The target, a DUF1488 domain-containing protein from Microvirga: MRSDDPTWRQDIGALVFRPEGHQGGCFVHRLAFRSLGQETFRESCEAFFRSHEDVFERAAQAKIQRAGVSSTENFHLTSRDIRRALGEASGPL

The starting design, a 65-residue minibinder: PSPEEKKQILEKIKKELELLKKAGSNPESIEEVFDELLRILKKELKKIGISEKELKKVVNEVRNQ

The two are predicted to dock like this:
Amino acid sequence: MRSDDPTWRQDIGALVFRPEGHQGGCFVHRLAFRSLGQETFRESCEAFFRSHEDVFERAAQAKIQRAGVSSTENFHLTSRDIRRALGEASGPL
Amino acid sequence: PSPEEKKQILEKIKKELELLKKAGSNPESIEEVFDELLRILKKELKKIGISEKELKKVVNEVRNQ
Repeated sequence: MRSDDPTWRQDIGALVFRPEGHQGGCFVHRLAFRSLGQETFRESCEAFFRSHEDVFERAAQAKIQRAGVSSTENFHLTSRDIRRALGEASGPL
Repeated sequence: PSPEEKKQILEKIKKELELLKKAGSNPESIEEVFDELLRILKKELKKIGISEKELKKVVNEVRNQ
């Protein structure tokens, strides 16, 4: 399943997407977007996600590996995870 | 904001945190996101007169569930 169409969970206040090859959901709370300089409502968070899809995918894959996330687990990203992916053009290699 | 408005804000935060905890199944990522949210919220809520003590009480209630 591709991560191009995120789901907005209004009850949690989070954007949810499925990383490539992962069966569980990856949750990004609205306040993580706030920390990244965005507004916290659905449309702002979705717009930022769509303009940085590769960054969110890299952050999720790095988190899965670093935290030992099993493929069926739901997990969360923080703004630090996303910033790390943004700033790692020379890579987590 | 009035005392009632502050209470409503804290209750909304508590409900969001409860659902966020329930949604996640990876404990390390849950703890990391709680630490981030506490850091952000204590700064934002201080601006409207909600103390760190009040916020920590709510966060700890959710963590101990």

The site combined the target's strand residues Phe27, His29, Phe75 and His76 with loop residues Ile12 and Asn74 and helical residues including Leu31, Lys63, Arg66 and Ser79. The binder's first helix lay against target Ile12, and the loop after it paired with the backbone of target Asn74. Its second helix ran past target His76 and Ser79 to Leu31.

All structures and binding outcomes here were computed, and none was measured. Each mutant was made from, and compared with, the best design so far, called the parent. Mutations always refer to the binder.

## Mutant 1: K14R, L37V

For the K14R/L37V mutant, predicted affinity held steady, and the parent was kept. Neither lysine nor arginine at binder position 14 made a lasting contact. In the second helix, the shorter Val37 still met target Leu31 but no longer reached His29, suggesting that this contact was dispensable.

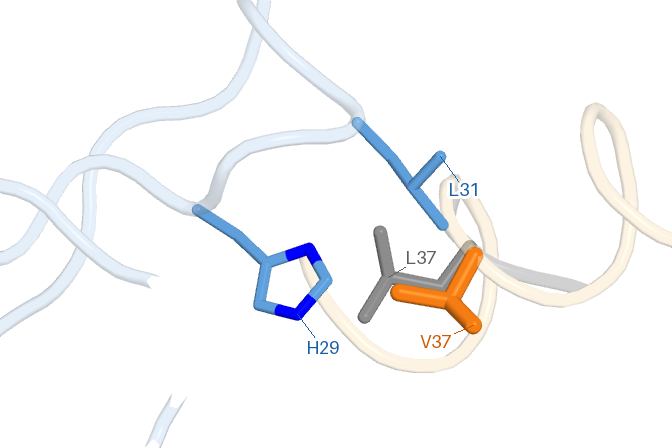
L37V beside target His29 and Leu31, with the old side chain in gray, the new one in orange and the target's residues in blue. Only one of the repeated predictions is pictured each time, with dashes for its possible hydrogen bonds; the description keeps to bonds found in a majority of the models.

## Mutant 2: S29E, E36L

Predicted affinity following S29E and E36L turned out far lower, and both were dropped. Binder Glu29 kept serine's contacts and added a hydrogen bond to target His76. Leucine at 36, however, could not replace glutamate's hydrogen bonds to the backbone and side chain of target Ser79. The binder's loop also lost its backbone pairing with target Asn74. Either loss could have contributed.

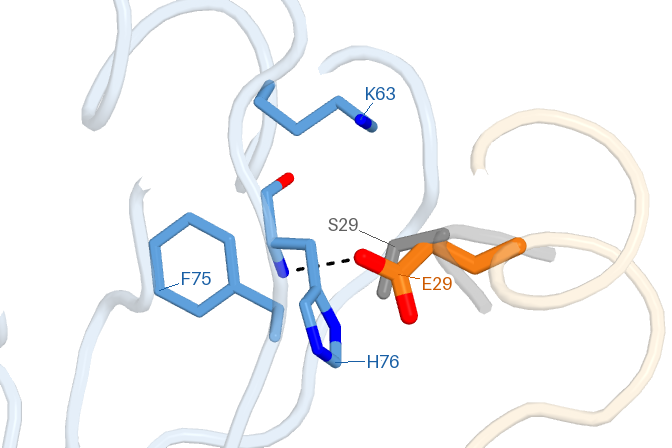
S29E with target Lys63, Phe75 and His76.

## Mutant 3: E16K, I40V

With E16K and I40V, the design was predicted to bind about as well, so the parent stayed. Reversing the charge at binder position 16 removed a salt bridge to target Arg30. Binder Val40 still touched target Leu31 and added Arg34, while binder Glu36 gained a hydrogen bond to target Ser35. These gains may have offset the loss, or the bridge mattered little.

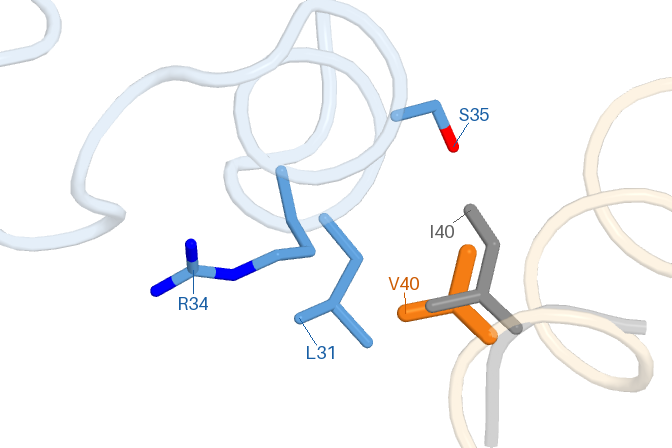
I40V with target Leu31, Arg34 and Ser35.

## Mutant 4: L20Q, S29Q

The binder bearing L20Q and S29Q fell far short of the parent in predicted binding and was set aside. In the first helix, Gln20 traded leucine's packing against target Ile12 and His76 for side-chain hydrogen bonds. Binder Gln29 stopped packing against target His76, and binder Ala23, Ser25 and Asn26 lost backbone hydrogen bonds to target Asn74. The longer side chains may have displaced the loop between them.

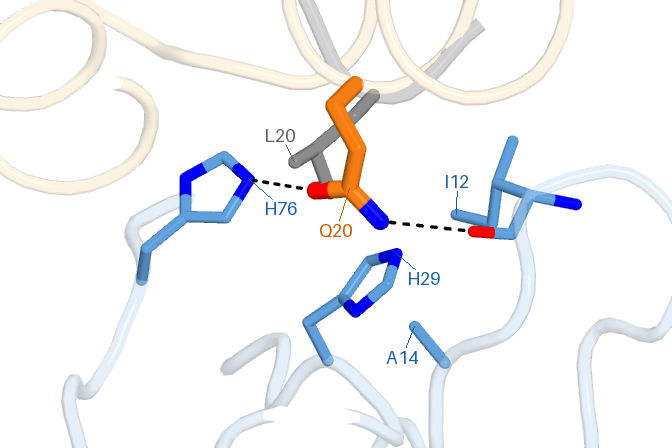
L20Q among target Ile12, Ala14, His29 and His76.

## Mutant 5: E28D, E36Q

Swapping in E28D and E36Q left a weaker predicted binder, so neither was kept. Binder Asp28 gave up only a glancing touch on target Ala67. Binder Gln36 retained the hydrogen bonds to target Ser79 but no longer packed against it. A neutral amide generally accepts hydrogen bonds less strongly than a carboxylate, which could explain the decline, though the two mutations were not separated.

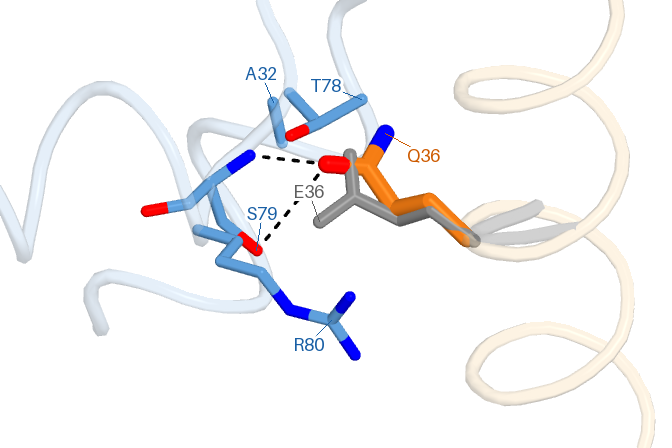
E36Q with target Ala32, Thr78, Ser79 and Arg80.

## Mutant 6: L20N, V33F

Predicted binding under L20N and V33F was greatly improved, and this mutant became the parent. Binder Asn20 replaced leucine's packing with hydrogen bonds to target His76 and the backbone of Ile12. In the second helix, Val33 had touched only target His76, whereas Phe33 reached His29 too. An aromatic ring plausibly suited the two histidines, with a short amide satisfying polar groups nearby, but the credit belonged to the pair.

Elsewhere, binder Glu28 and Glu32 gained salt bridges to target Arg66, and binder Glu16 gained a hydrogen bond to target His29.

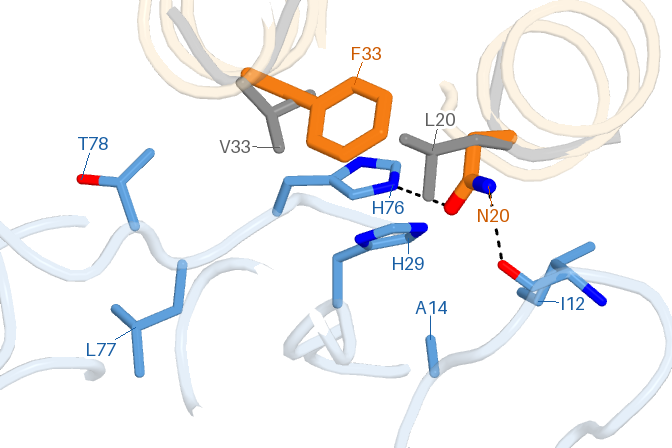
L20N and V33F with target Ile12, Ala14, His29, His76, Leu77 and Thr78.

## Mutant 7: E16L, R39P

For E16L with R39P, computed affinity declined sharply, and the parent stood. Binder Leu16 still touched target Ile12 but lost glutamate's links to target His29 and Arg30. Binder Pro39 removed a positive charge near target Arg80, but sat within the second helix, where proline interrupts backbone hydrogen bonding. Since E16K had been tolerated earlier, helix damage seemed the likelier cause.

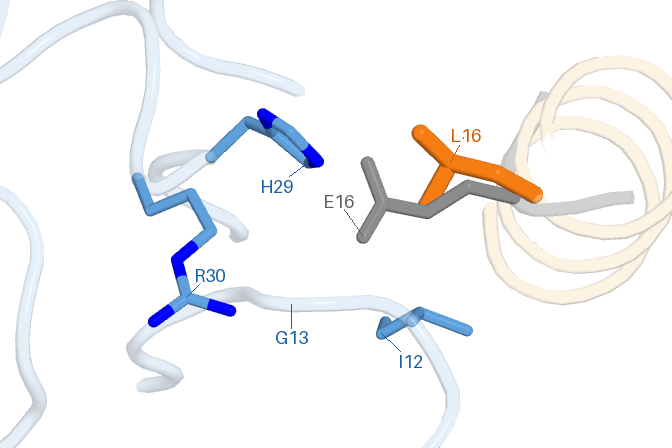
E16L with target Ile12, Gly13, His29 and Arg30.

## Mutant 8: N20E, R39Y

Modelled affinity following N20E and R39Y came out far lower, and both were discarded. Binder Glu20 kept a hydrogen bond to target His76 but lost the one to the Ile12 backbone, perhaps because a carboxylate lacks asparagine's donor group. Binder Glu16 also lost its hold on target Ile12 and His29. Binder Tyr39 found no stable partner, and its share of the decline was unclear.

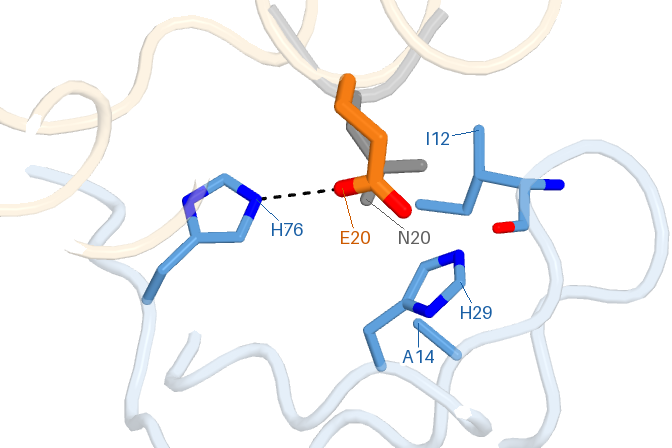
N20E among target Ile12, Ala14, His29 and His76.

## Mutant 9: S29A, L41W

S29A and L41W made no real difference to predicted binding and were not adopted. Binder Ala29 lost serine's hydrogen bond to the target His76 backbone and only grazed that strand. Binder Trp41 met target Leu31, as leucine had. Apparently the serine hydroxyl was not essential, and the larger ring found nothing new to touch.

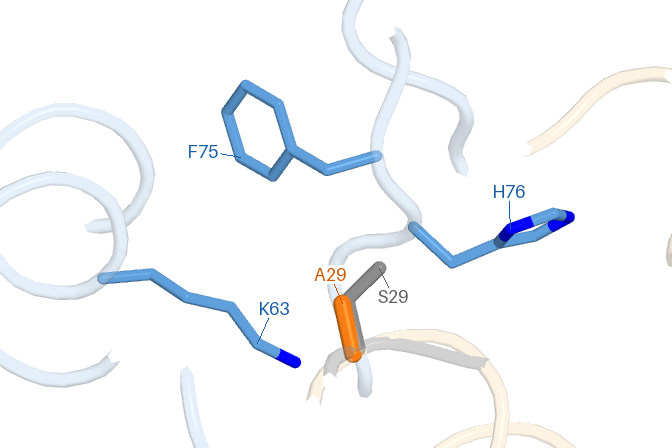
S29A with target Lys63, Phe75 and His76.

## Mutant 10: E36D, L41V

The binder bearing E36D and L41V underperformed the parent in the predictions and was dropped. Binder Asp36 kept the hydrogen bonds to target Ser79 but lost packing against Ala32 and Ser79, while binder Val41 scarcely reached target Leu31. Both mutations shortened side chains on the second helix, so a looser fit was a reasonable explanation.

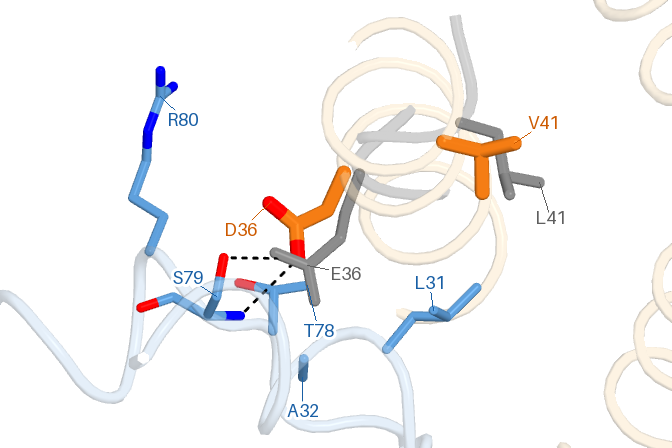
E36D and L41V with target Leu31, Ala32, Thr78, Ser79 and Arg80.

## Mutant 11: L37V, E44P

Swapping in L37V and E44P gave a stronger predicted binder, which became the parent. Binder Val37 kept target Leu31 and let go of His29, and binder Pro44 gave up a salt bridge to target Arg34. In the binder's loop, Ser25 moved its hydrogen bonds from target Asn74 to His76, and Asn26 picked up target Val69.

The local contacts did not explain the gain. L37V had been part of a neutral pair earlier, which hinted at a role for the proline, but that was on a different parent.

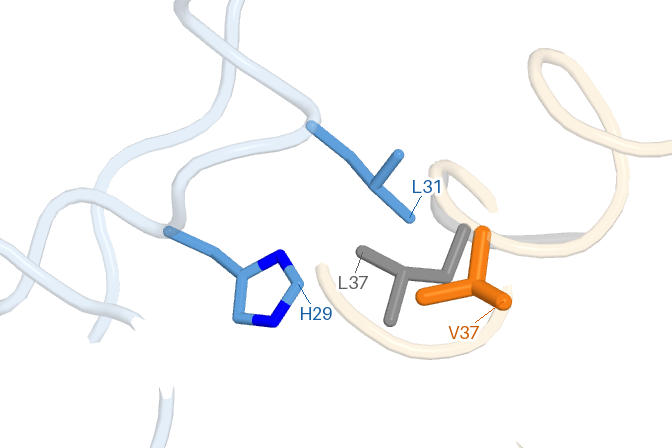
L37V beside target His29 and Leu31.

## Mutant 12: G24A, E61D

Predicted binding under G24A and E61D was preserved, and the parent was retained. In the binder's loop, Ala24 brushed target Phe27 and His76 as well as Asn74, while Ser25 lost its hydrogen bonds to target His76. Added packing by the first helix may have compensated. Binder position 61, in the third helix, had no lasting contact before or after.

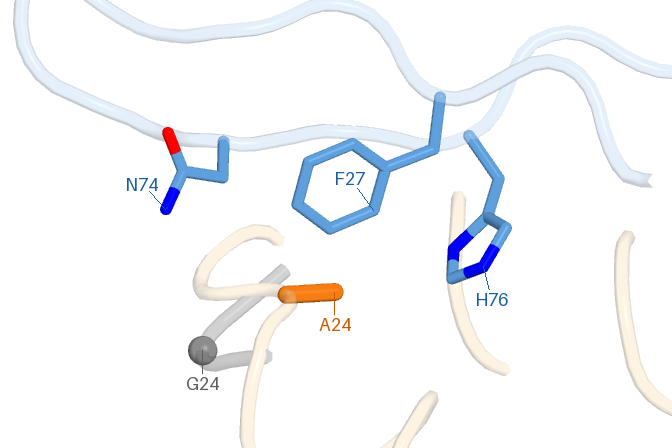
G24A with target Phe27, Asn74 and His76.

## Mutant 13: S25T, I40V

For the S25T/I40V mutant, computed affinity stayed level, so neither was carried forward. Binder Thr25 hydrogen-bonded to the backbone of target Asn74, where serine had engaged His76. Binder Val40 kept target Leu31 and exchanged Ser35 for Arg34. Both looked like trades between contacts of similar worth.

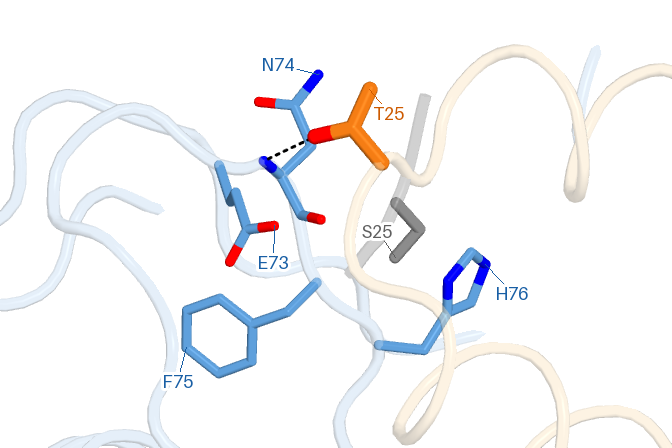
S25T with target Glu73, Asn74, Phe75 and His76.

## Mutant 14: A23N, E36L

Predicted affinity following A23N and E36L turned out far lower, and the pair was rejected. Binder Ala23 had rested against target Phe27 and made a backbone hydrogen bond to target Asn74, and asparagine kept neither contact. Binder Leu36 lost the bonds to target Ser79 and met His29 instead, as the whole binder shifted. Both mutants containing E36L had now fared badly, implicating Glu36 without isolating it.

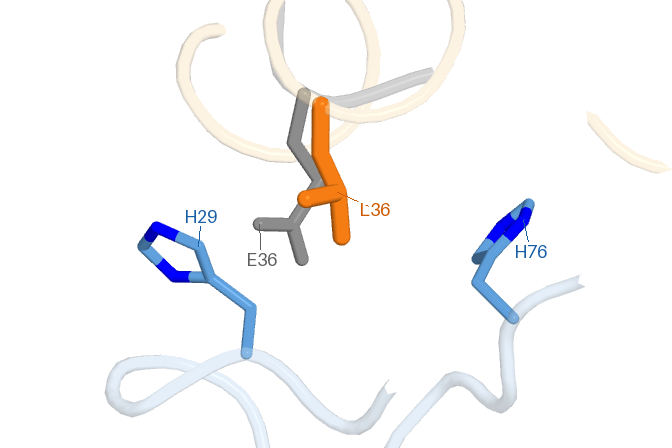
E36L near target His29 and His76, with the old binder laid onto the new pose.

## Mutant 15: G24A, S25T

Together, G24A and S25T left the design binding much as before in the model, and the parent remained. Binder Ala24 again made only light contacts, and binder Thr25 again bonded to target Asn74 in place of His76. Packing on target His76 was lost at binder Ile30 and gained at Asn20. The loop seemed able to settle in comparable arrangements.

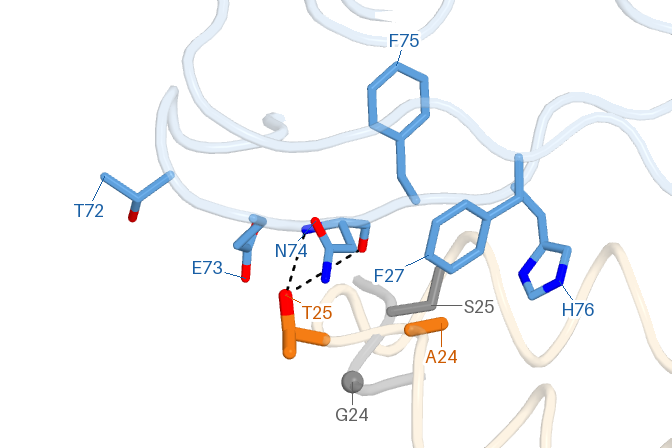
S25T and G24A with target Phe27, Thr72, Glu73, Asn74, Phe75 and His76.

## Mutant 16: I30V, I40V

The binder bearing I30V and I40V was predicted to perform like the parent, which was kept. Binder Val30 largely withdrew from target His76, while binder Val40 held on to target Leu31. Binder Ser25 returned to target Asn74. The methyl group removed from each isoleucine appeared to contribute little.

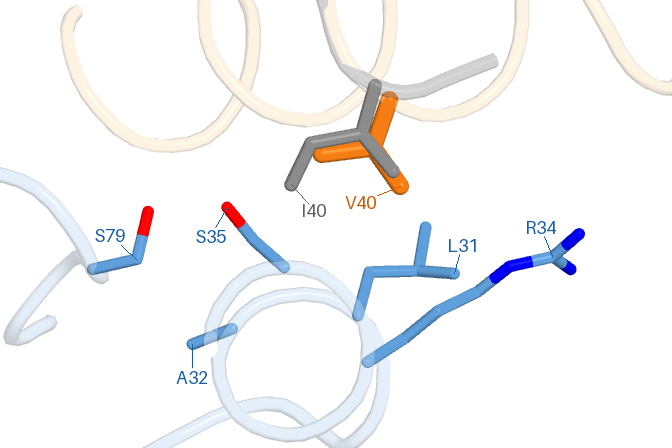
I40V with target Leu31, Ala32, Arg34, Ser35 and Ser79.

## Mutant 17: K15R, S25T

Swapping in K15R and S25T produced an about equally good predicted binder, leaving the parent in place. Binder position 15 had no stable target partner with either residue. Binder Thr25 this time kept a hydrogen bond to target His76 and nestled against Phe27, Asn74, Phe75 and His76. The extra contacts brought no evident benefit.

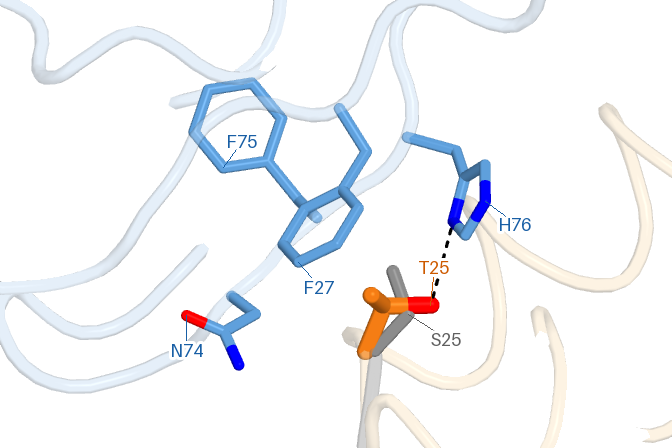
S25T with target Phe27, Asn74, Phe75 and His76.

## Mutant 18: N20I, I40V

Predicted binding under N20I and I40V was severely impaired, and both were dropped. Binder Ile20 packed against target Ile12, His29 and His76 but lost asparagine's hydrogen bonds. Binder Val40 made the same contacts as in three earlier neutral mutants, so N20I was the probable cause. In this parent, hydrophobic packing apparently could not replace the amide.

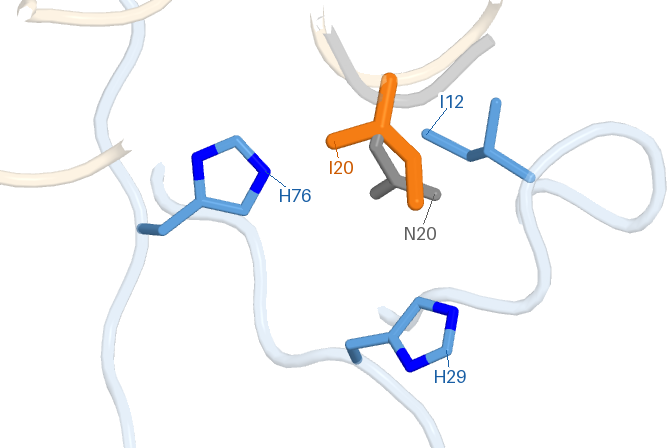
N20I among target Ile12, His29 and His76.

## Mutant 19: E28F, E32Y

For E28F with E32Y, predicted affinity fell steeply, and the parent stood. Binder Glu28 had formed a salt bridge with target Arg66, and binder Glu32 with target Lys63 and Arg66. Uncharged aromatic rings could not supply that pairing, which may explain the drop. The mutant could not be placed reliably on the target, so its own contacts remained unknown.

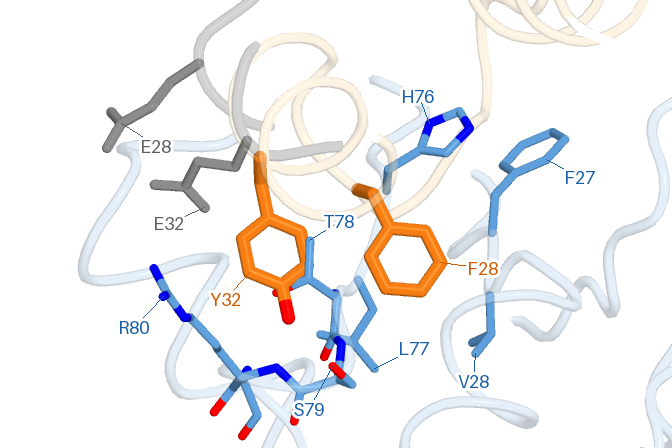
E28F and E32Y laid onto the parent's pose, with target Phe27, Val28 and His76 through Asp81.

## The final design

The best design overall was mutant 11, carrying L20N, V33F, L37V and E44P: PSPEEKKQILEKIKKELELNKKAGSNPESIEEFFDEVLRILKKPLKKIGISEKELKKVVNEVRNQ

It was predicted to bind far better than the start, and its interface was modelled with confidence.

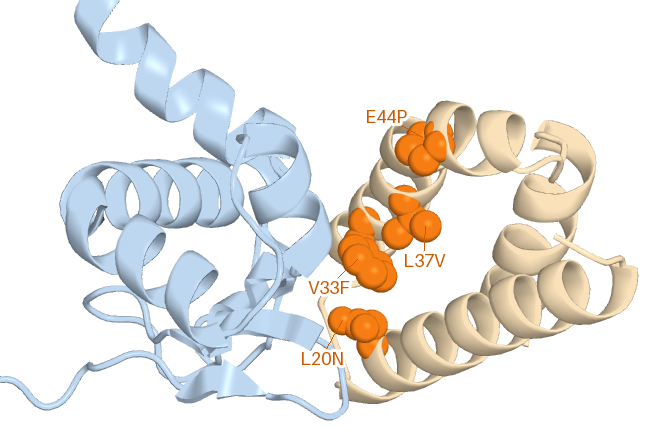
The whole final complex, with the target in pale blue, the binder in pale orange and the side chains that differ from the start as orange spheres.

Because mutations came in pairs, preferences at single positions remained inferences. At the center, the predictions favored a short amide, binder Asn20, bonding to target His76 and the Ile12 backbone, together with an aromatic binder Phe33 against target His29 and His76. They favored glutamate at binder position 36, with the reach and charge to engage target Ser79, and acidic residues at binder positions 28 and 32 facing target Lys63 and Arg66.

Around that center, the best model had a small binder Ala23 against target Phe27, a loop hydrogen-bonded to target Asn74, and hydrophobic binder residues 37, 40 and 41 covering target Leu31. Small substitutions were tolerated at binder positions 24, 25, 29, 30 and 40. Proline at binder position 44 accompanied a predicted gain, for unclear reasons.

On the binder, the predictions argued against replacing Asn20 with glutamate or isoleucine, shortening or neutralizing Glu36, and putting aromatics at 28 and 32. Long side chains at 29, asparagine at 23 and proline within the helix at 39 each appeared only in mutants predicted to bind far worse, and were also best avoided.